# A minibinder on the hydrophobic face of an AbiEii toxin

The surface this binder covers is a largely nonpolar stretch of helices, strands and loops, with charged residues at its edges. It belongs to the nucleotidyl transferase AbiEii toxin of a type IV toxin-antitoxin system from Sphingobacterium. The binder has 76 residues, arranged as a long N-terminal loop followed by three helices. All structures and binding outcomes here are computed, not measured.

Target sequence: MIVGGYALAMHGQPRYTGDLDIWIDVSEHNAALMVNVIHDFGMGSLGLVEEDFLRPGYITQIGNPPLRIDILNDIDGITFSEAKENRQVIEVEDLKIFYIGVFDFIKNKEASGRPQDLIDIVEIKKKNKIK

Starting binder: QPVFNFDDFDKGRPVTEESIKEGVRIVKKVLKEVEEDPDESDEEVVEKLVEAAGGNPAAFLIALWLAMLYLARRRR

Predicted complex (target, then binder):
Amino acid sequence: MIVGGYALAMHGQPRYTGDLDIWIDVSEHNAALMVNVIHDFGMGSLGLVEEDFLRPGYITQIGNPPLRIDILNDIDGITFSEAKENRQVIEVEDLKIFYIGVFDFIKNKEASGRPQDLIDIVEIKKKNKIK
Amino acid sequence: QPVFNFDDFDKGRPVTEESIKEGVRIVKKVLKEVEEDPDESDEEVVEKLVEAAGGNPAAFLIALWLAMLYLARRRR
């Protein structure tokens, strides 16, 4: 599911970011799928292995800003199963993009607590009329 | 690693909801063309995505991510 600055933009607040942050549901099946997807797109030379998508707290970075994808095994303050229940979706025919729900975004940013994270909380609340 | 021409992308452009929706439109179009030409390589798909994105990095990354997922499902 999409998190971070792209998710903030999907909730109506434009954001300067060079990274697409993707939070994965960690499992042996999804780790194997991630390795296969990366290899199939000609990125097998990166030497990524299934453990990179299983290790708690790991972040896999592919590319450089403004064309960087970050694959996140975890985020602060919330579990994937909790966030999955409130995730939003953009659906075009058989293509689906899932992104973090507004309240789970706030939980994540509150737990991280960096200056930009606190700004992001203020902006997402304002755009979505949350007190 | 696929070759991206970073000089063709606008580094000062904010990510917006419209940028992300544009990425979805781009990948839908390109994947339809891939369905009609099964000999198309992953590199050719990426080139189509770069051109269609028109220098919009958010639209490109969204389109690229979806194309990668699509190709993963289509591999034998």

Mutations always refer to the binder. Each variant is built on the best design so far, initially the starting binder, and compared with it.

## Helices 1 and 3 and the target's nonpolar surface

The F60E, L61Q, M68L variant is predicted to be a far weaker binder than the starting design, and no reliable complex emerges. Originally, binder F60 and L61 share target L67, L61 also reaches L20 and I69, and binder M68 lies against target V37, I38, F41 and M43. Putting a charge and an amide on such a greasy surface is probably costly, since both prefer water.

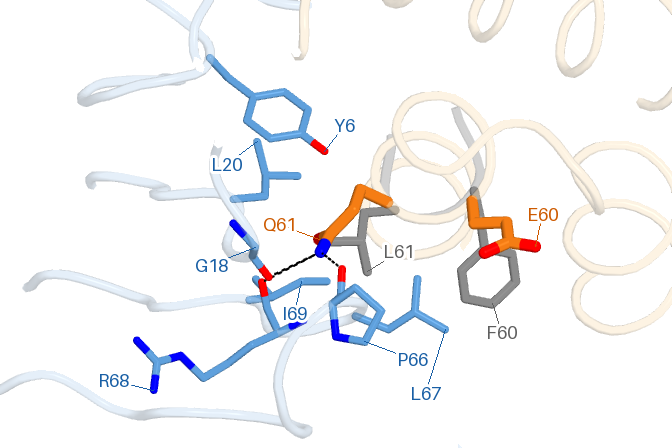
L61Q and F60E near target L20, L67 and I69, with old side chains in gray, new ones in orange and target residues in blue. In every panel, a dashed line is a polar contact in that particular model; some don't hold up in repeat predictions, and the text doesn't count them.

Calculations indicate that I20M, A58L and F60T together strongly disfavor complex formation, leaving the binder's placement uncertain. Binder I20 and A58 normally meet at target Y6, with I20 also touching M10. Leucine may crowd the space alanine occupies, while threonine offers target L67 much less surface than phenylalanine.

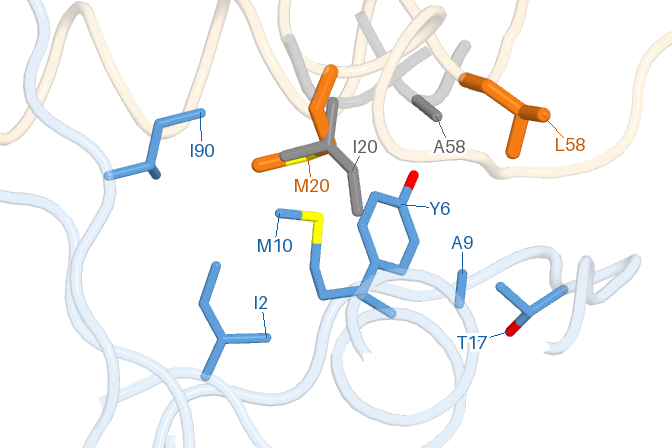
I20M and A58L near target Y6 and M10.

With T16L, I20R and L71V, modelled binding drops sharply, and the complex cannot be placed with confidence. The original residues rest on target P14 (binder T16), Y6 and M10 (I20), and F41 (L71). A charged arginine in isoleucine's nonpolar site is a plausible cause, though it is not tested alone.

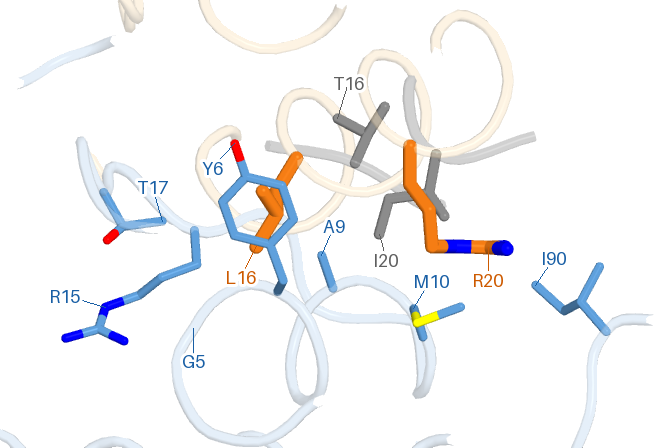
I20R and T16L near target Y6, M10 and R15, with the variant laid onto the earlier design's pose.

A58V, F60W and R73H, all in helix 3, are predicted to disfavor binding. Binder W60 keeps target L67 and H73 picks up L95, but V58 only grazes target Y6, against which alanine packs. Contacts with target P66, A9 and V92 are lost elsewhere, suggesting that the added bulk shifts the binder.

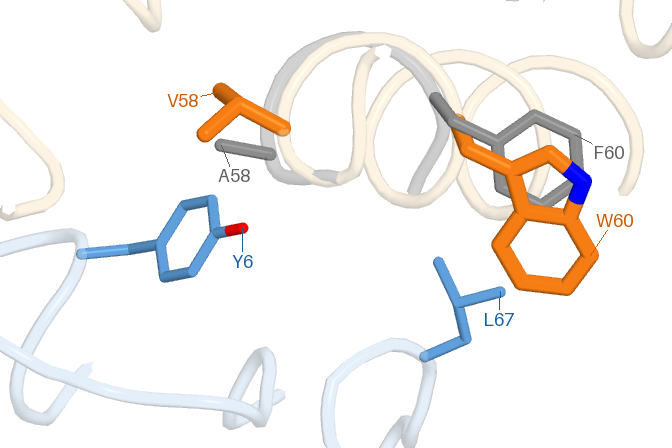
F60W and A58V beside target L67 and Y6.

The combination P2G, F60M and A67S is classed as affinity-reducing in the predictions. Binder position 2 still lacks a steady partner, M60 retains target L67, and binder position 67 still only brushes target F41. These contacts do not explain the decline.

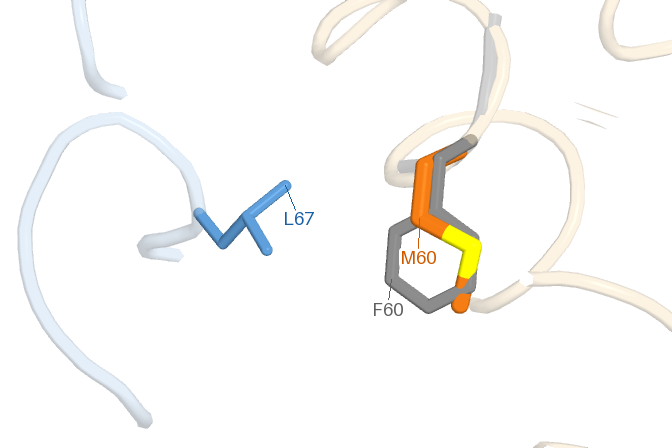
F60M beside target L67.

## The N-terminal loop and neighboring contacts

The variant carrying R13L, V15T and I20V is predicted to lower affinity greatly and yields no trustworthy arrangement. Binder R13 has little contact to lose, but V15 nestles among target Y6, A9 and T17, with a backbone hydrogen bond to R15. Making it polar while shortening binder I20 may weaken two supports around target Y6 at once.

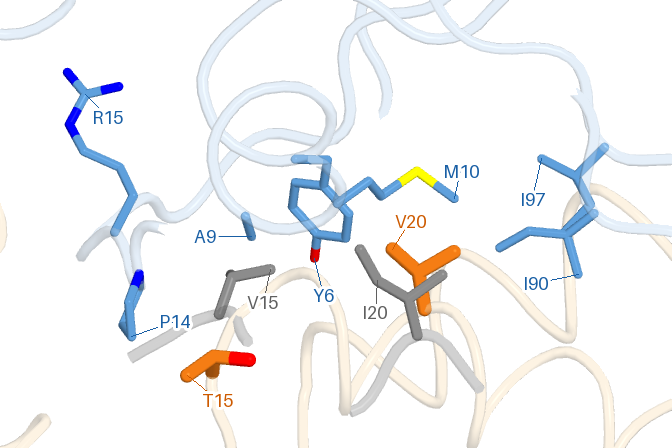
V15T and I20V near target Y6, A9 and M10, with the variant laid onto the earlier design's pose.

Set against the best design so far, the G12Q, E17I, K28I variant is a roughly equivalent binder in the model. Binder position 12 remains marginal, while I17 gains packing on target M10 and I90. Binder I28 adds target L95 but gives up lysine's salt bridge to E93, so gains and losses may cancel.

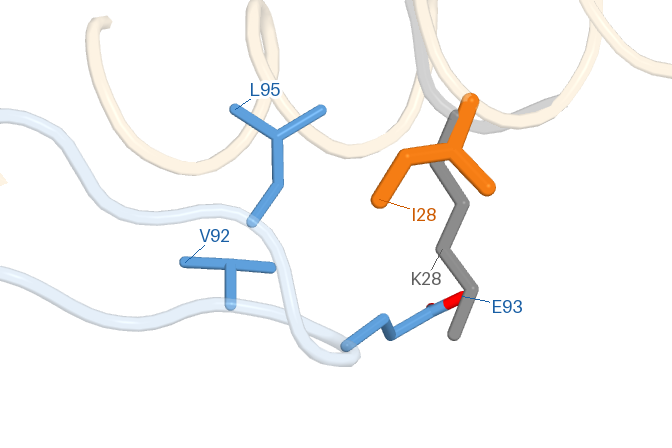
K28I beside target V92, E93 and L95.

By calculation, F4W, F6T and K11P favor complex formation, and all three are carried forward. Where binder F4 packs only on target L67, the larger tryptophan spans target M43, I62, L67 and I69. Binder T6 keeps target L67 and adds P66, which P11 touches as lysine did. Wider nonpolar coverage and a loop stiffened by proline could both contribute, despite a lost salt bridge between binder R75 and target D40.

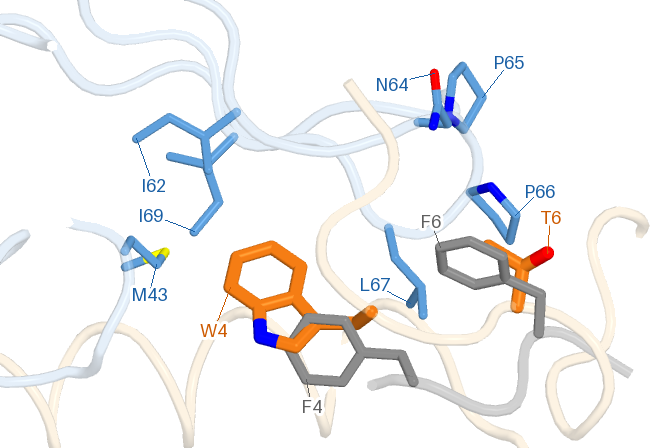
F4W and F6T among target M43, I62, P66, L67 and I69.

Introducing V15T, D42N and I62L makes modelled binding fall. Binder T15 keeps its backbone hydrogen bond but loses target T17, and N42 moves its hydrogen bond from the backbone of target F41 to that of D40. Binder L62 no longer packs on target Y6 and L20, and binder I20 also leaves Y6. Looser packing around this tyrosine is a likely cost.

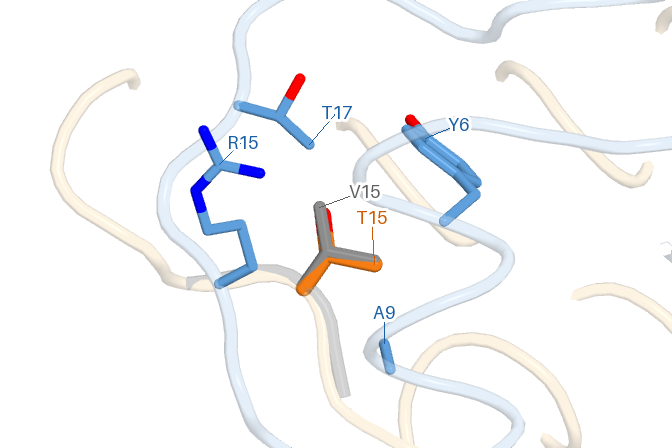
V15T among target Y6, A9, R15 and T17.

Placing R13M, V15G and L71F in the binding region is expected to weaken binding. Binder position 13 loses its faint touch on target Y16, and F71 stays on target F41. Binder G15 preserves the backbone hydrogen bond to target R15 but has no side chain to lay on Y6, A9 and T17, suggesting that this bond needs nonpolar packing beside it.

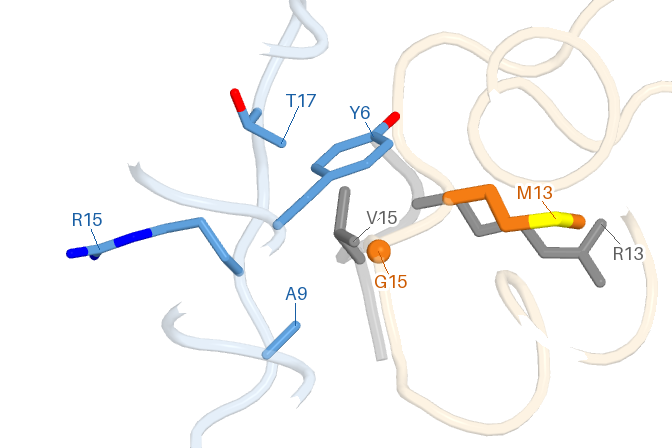
V15G and R13M near target Y6, A9, R15 and T17.

The P2S, V15Q, L61W mutant is classified computationally as strongly affinity-reducing, with no dependable binding geometry. Binder P2 only skims target N64, so the other mutations are likelier causes. Glutamine is long and polar for valine's site by target Y6, and tryptophan may not fit where leucine meets target L20, L67 and I69.

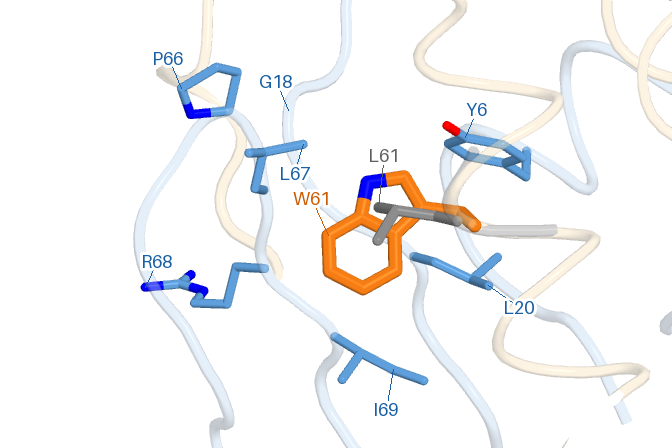
L61W among target L20, L67 and I69.

## Around the target's V37 and F41 helix and its M10 flank

The variant with P2L, Y70E and A72Y is predicted to enhance affinity and becomes the best design so far. Binder A72 touches only target V37, whereas tyrosine extends along L33, N36, V37 and D40. Its ring and hydroxyl suit this partly polar helix face. Binder L2 newly packs on target F41, and position 70 has no steady contact before or after. Either new patch could account for the gain.

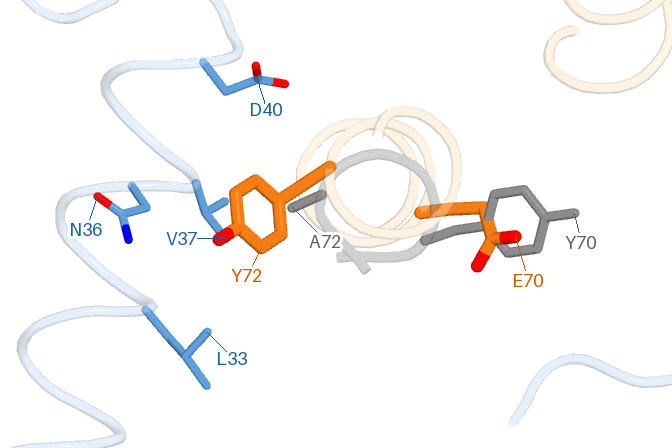
A72Y and Y70E near target L33, N36, V37 and D40.

Relative to this new design, the F9M, E17D, L69V variant is predicted to bind more weakly. Binder M9 holds on to target L67, but the shorter D17 and V69 scarcely reach target M10 and V37, on which their predecessors pack. Even chemically conservative mutations appear costly when they shorten a side chain's reach.

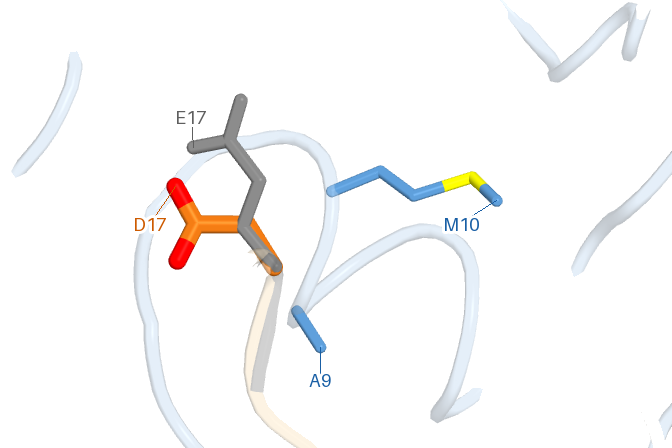
E17D beside target A9 and M10.

The calculations indicate that R13Y, L64S and M68L disfavor the complex. Binder position 13 remains peripheral, while S64 loses leucine's contact with target F41. Binder L68 keeps target V37 and F41 but drops I38 and M43, probably because branched leucine cannot extend as methionine does.

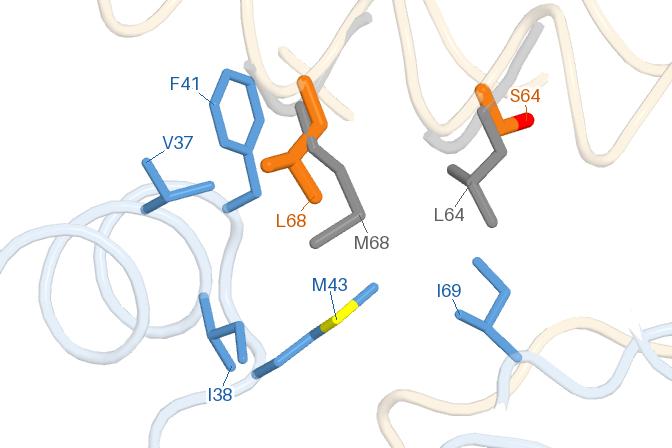
M68L and L64S near target V37, I38, F41 and M43.

With F9Y, P57A and L64A, binding declines in the model. Binder Y9 still meets target L67, but A57 loosens proline's contact with target P66, which binder P11 also loses. Like serine, alanine at binder position 64 fails to reach target F41, pointing to a need for nonpolar bulk there.

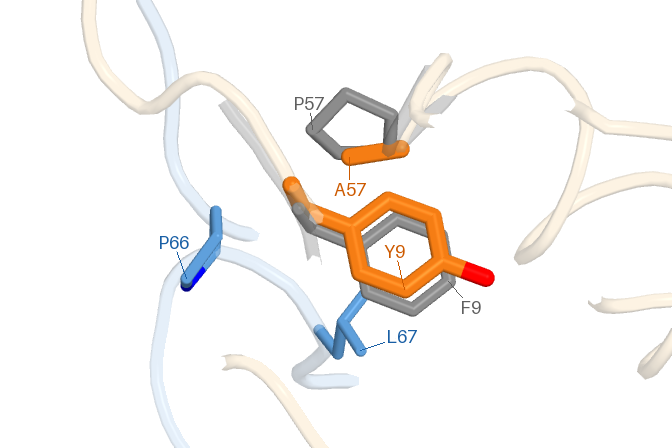
P57A and F9Y beside target P66 and L67.

## The polar rim and the core it surrounds

Q1E, E17R and L66M together have a neutral predicted influence on binding. Binder E1 loses glutamine's hydrogen bond to target S45, while R17 keeps target M10 and adds a hydrogen bond to its backbone. Binder M66 takes over leucine's packing on target I97. Tolerance of a charge reversal suggests that reach matters more than charge at position 17.

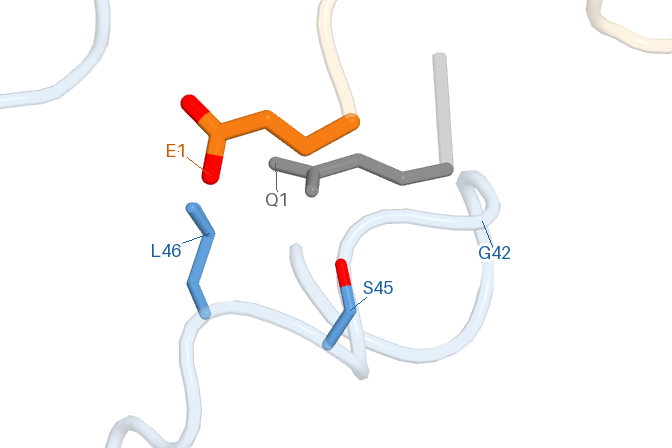
Q1E near target G42, S45 and L46.

The G12S, K28R, D42N mutant is classed as affinity-enhancing by prediction and is carried forward. Binder position 12 still only brushes target Y16. Binder R28 keeps the salt bridge to target E93 but loses V92 and D94, and binder R74 now pairs with D94. Binder N42 adds hydrogen bonds to the backbone of target D40 and F41, where its amide can donate as aspartate normally cannot. This may help, although D42N also appears in an earlier variant predicted to be weaker.

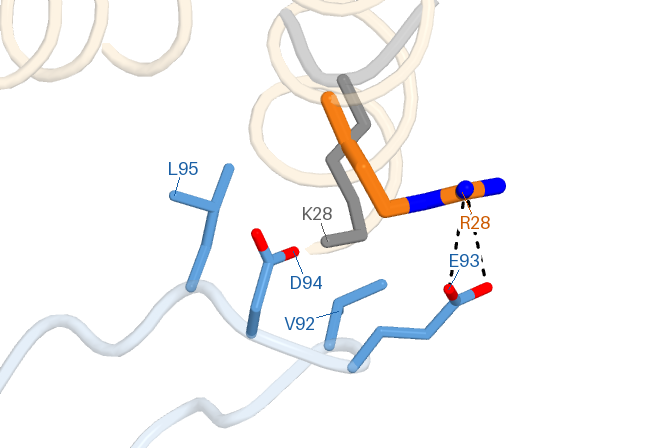
K28R beside target V92, E93, D94 and L95.

The variant combining L61F, W65L and E70K is computed to lower affinity severely. Binder F61 adds target Y6 and R68 to leucine's partners, and K70 forms a salt bridge with target D94. Binder L65, however, abandons tryptophan's contacts with target I22, M34, I69 and I71 for L20 and I97. The new contacts probably cannot offset an underfilled core, and F61 may itself crowd the site.

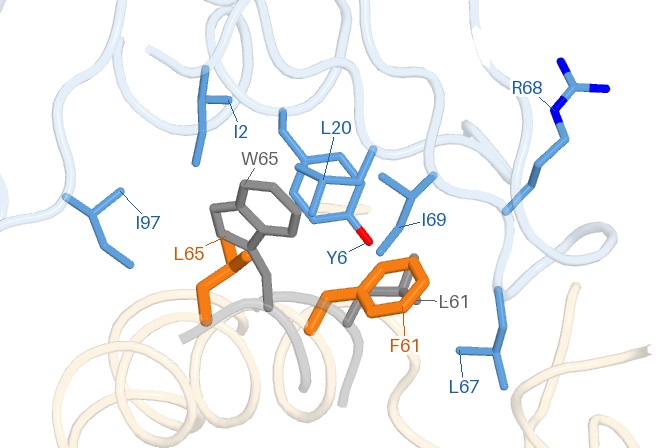
L61F and W65L among target Y6, L20, L67, I69 and I97.

## The complete interface

The best design overall carries P2L, F4W, F6T, K11P, G12S, K28R, D42N, Y70E and A72Y. It is predicted to bind far better than the starting design, with a confidently modelled interface.

Final binder: QLVWNTDDFDPSRPVTEESIKEGVRIVRKVLKEVEEDPDESNEEVVEKLVEAAGGNPAAFLIALWLAMLELYRRRR

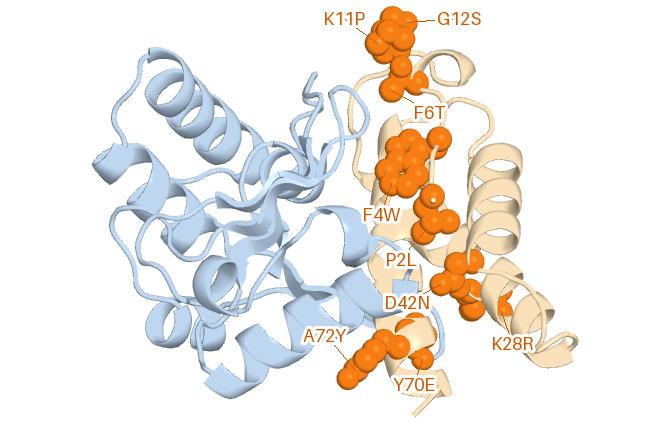
The whole final complex, with the target in pale blue, the binder in pale orange and side chains that differ from the start as orange spheres.

Because mutations come in groups, preferences at single positions remain inferences. The predictions favor a closely fitted hydrophobic core on binder helix 3: F60 and L61 on target L67, large aromatic W65 reaching target I22, M34 and I71, and long nonpolar L64, M68 and L69 covering target F41 and V37. Around target Y6, they favor small A58 and branched, nonpolar V15, I20 and I62 on the binder, with the backbone of V15 bonded to target R15.

At the margins, the favored designs extend coverage with binder W4 on target M43 and L67, L2 on target F41, and Y72 along the target helix from L33 to D40. They place basic residues opposite target E93 and D94, an amide at binder position 42, and a side chain at position 17 long enough to reach target M10.

The predictions argue against polar or charged groups on the nonpolar patches, against shortening side chains that already reach the target, and against extra bulk at binder positions 58 and 61.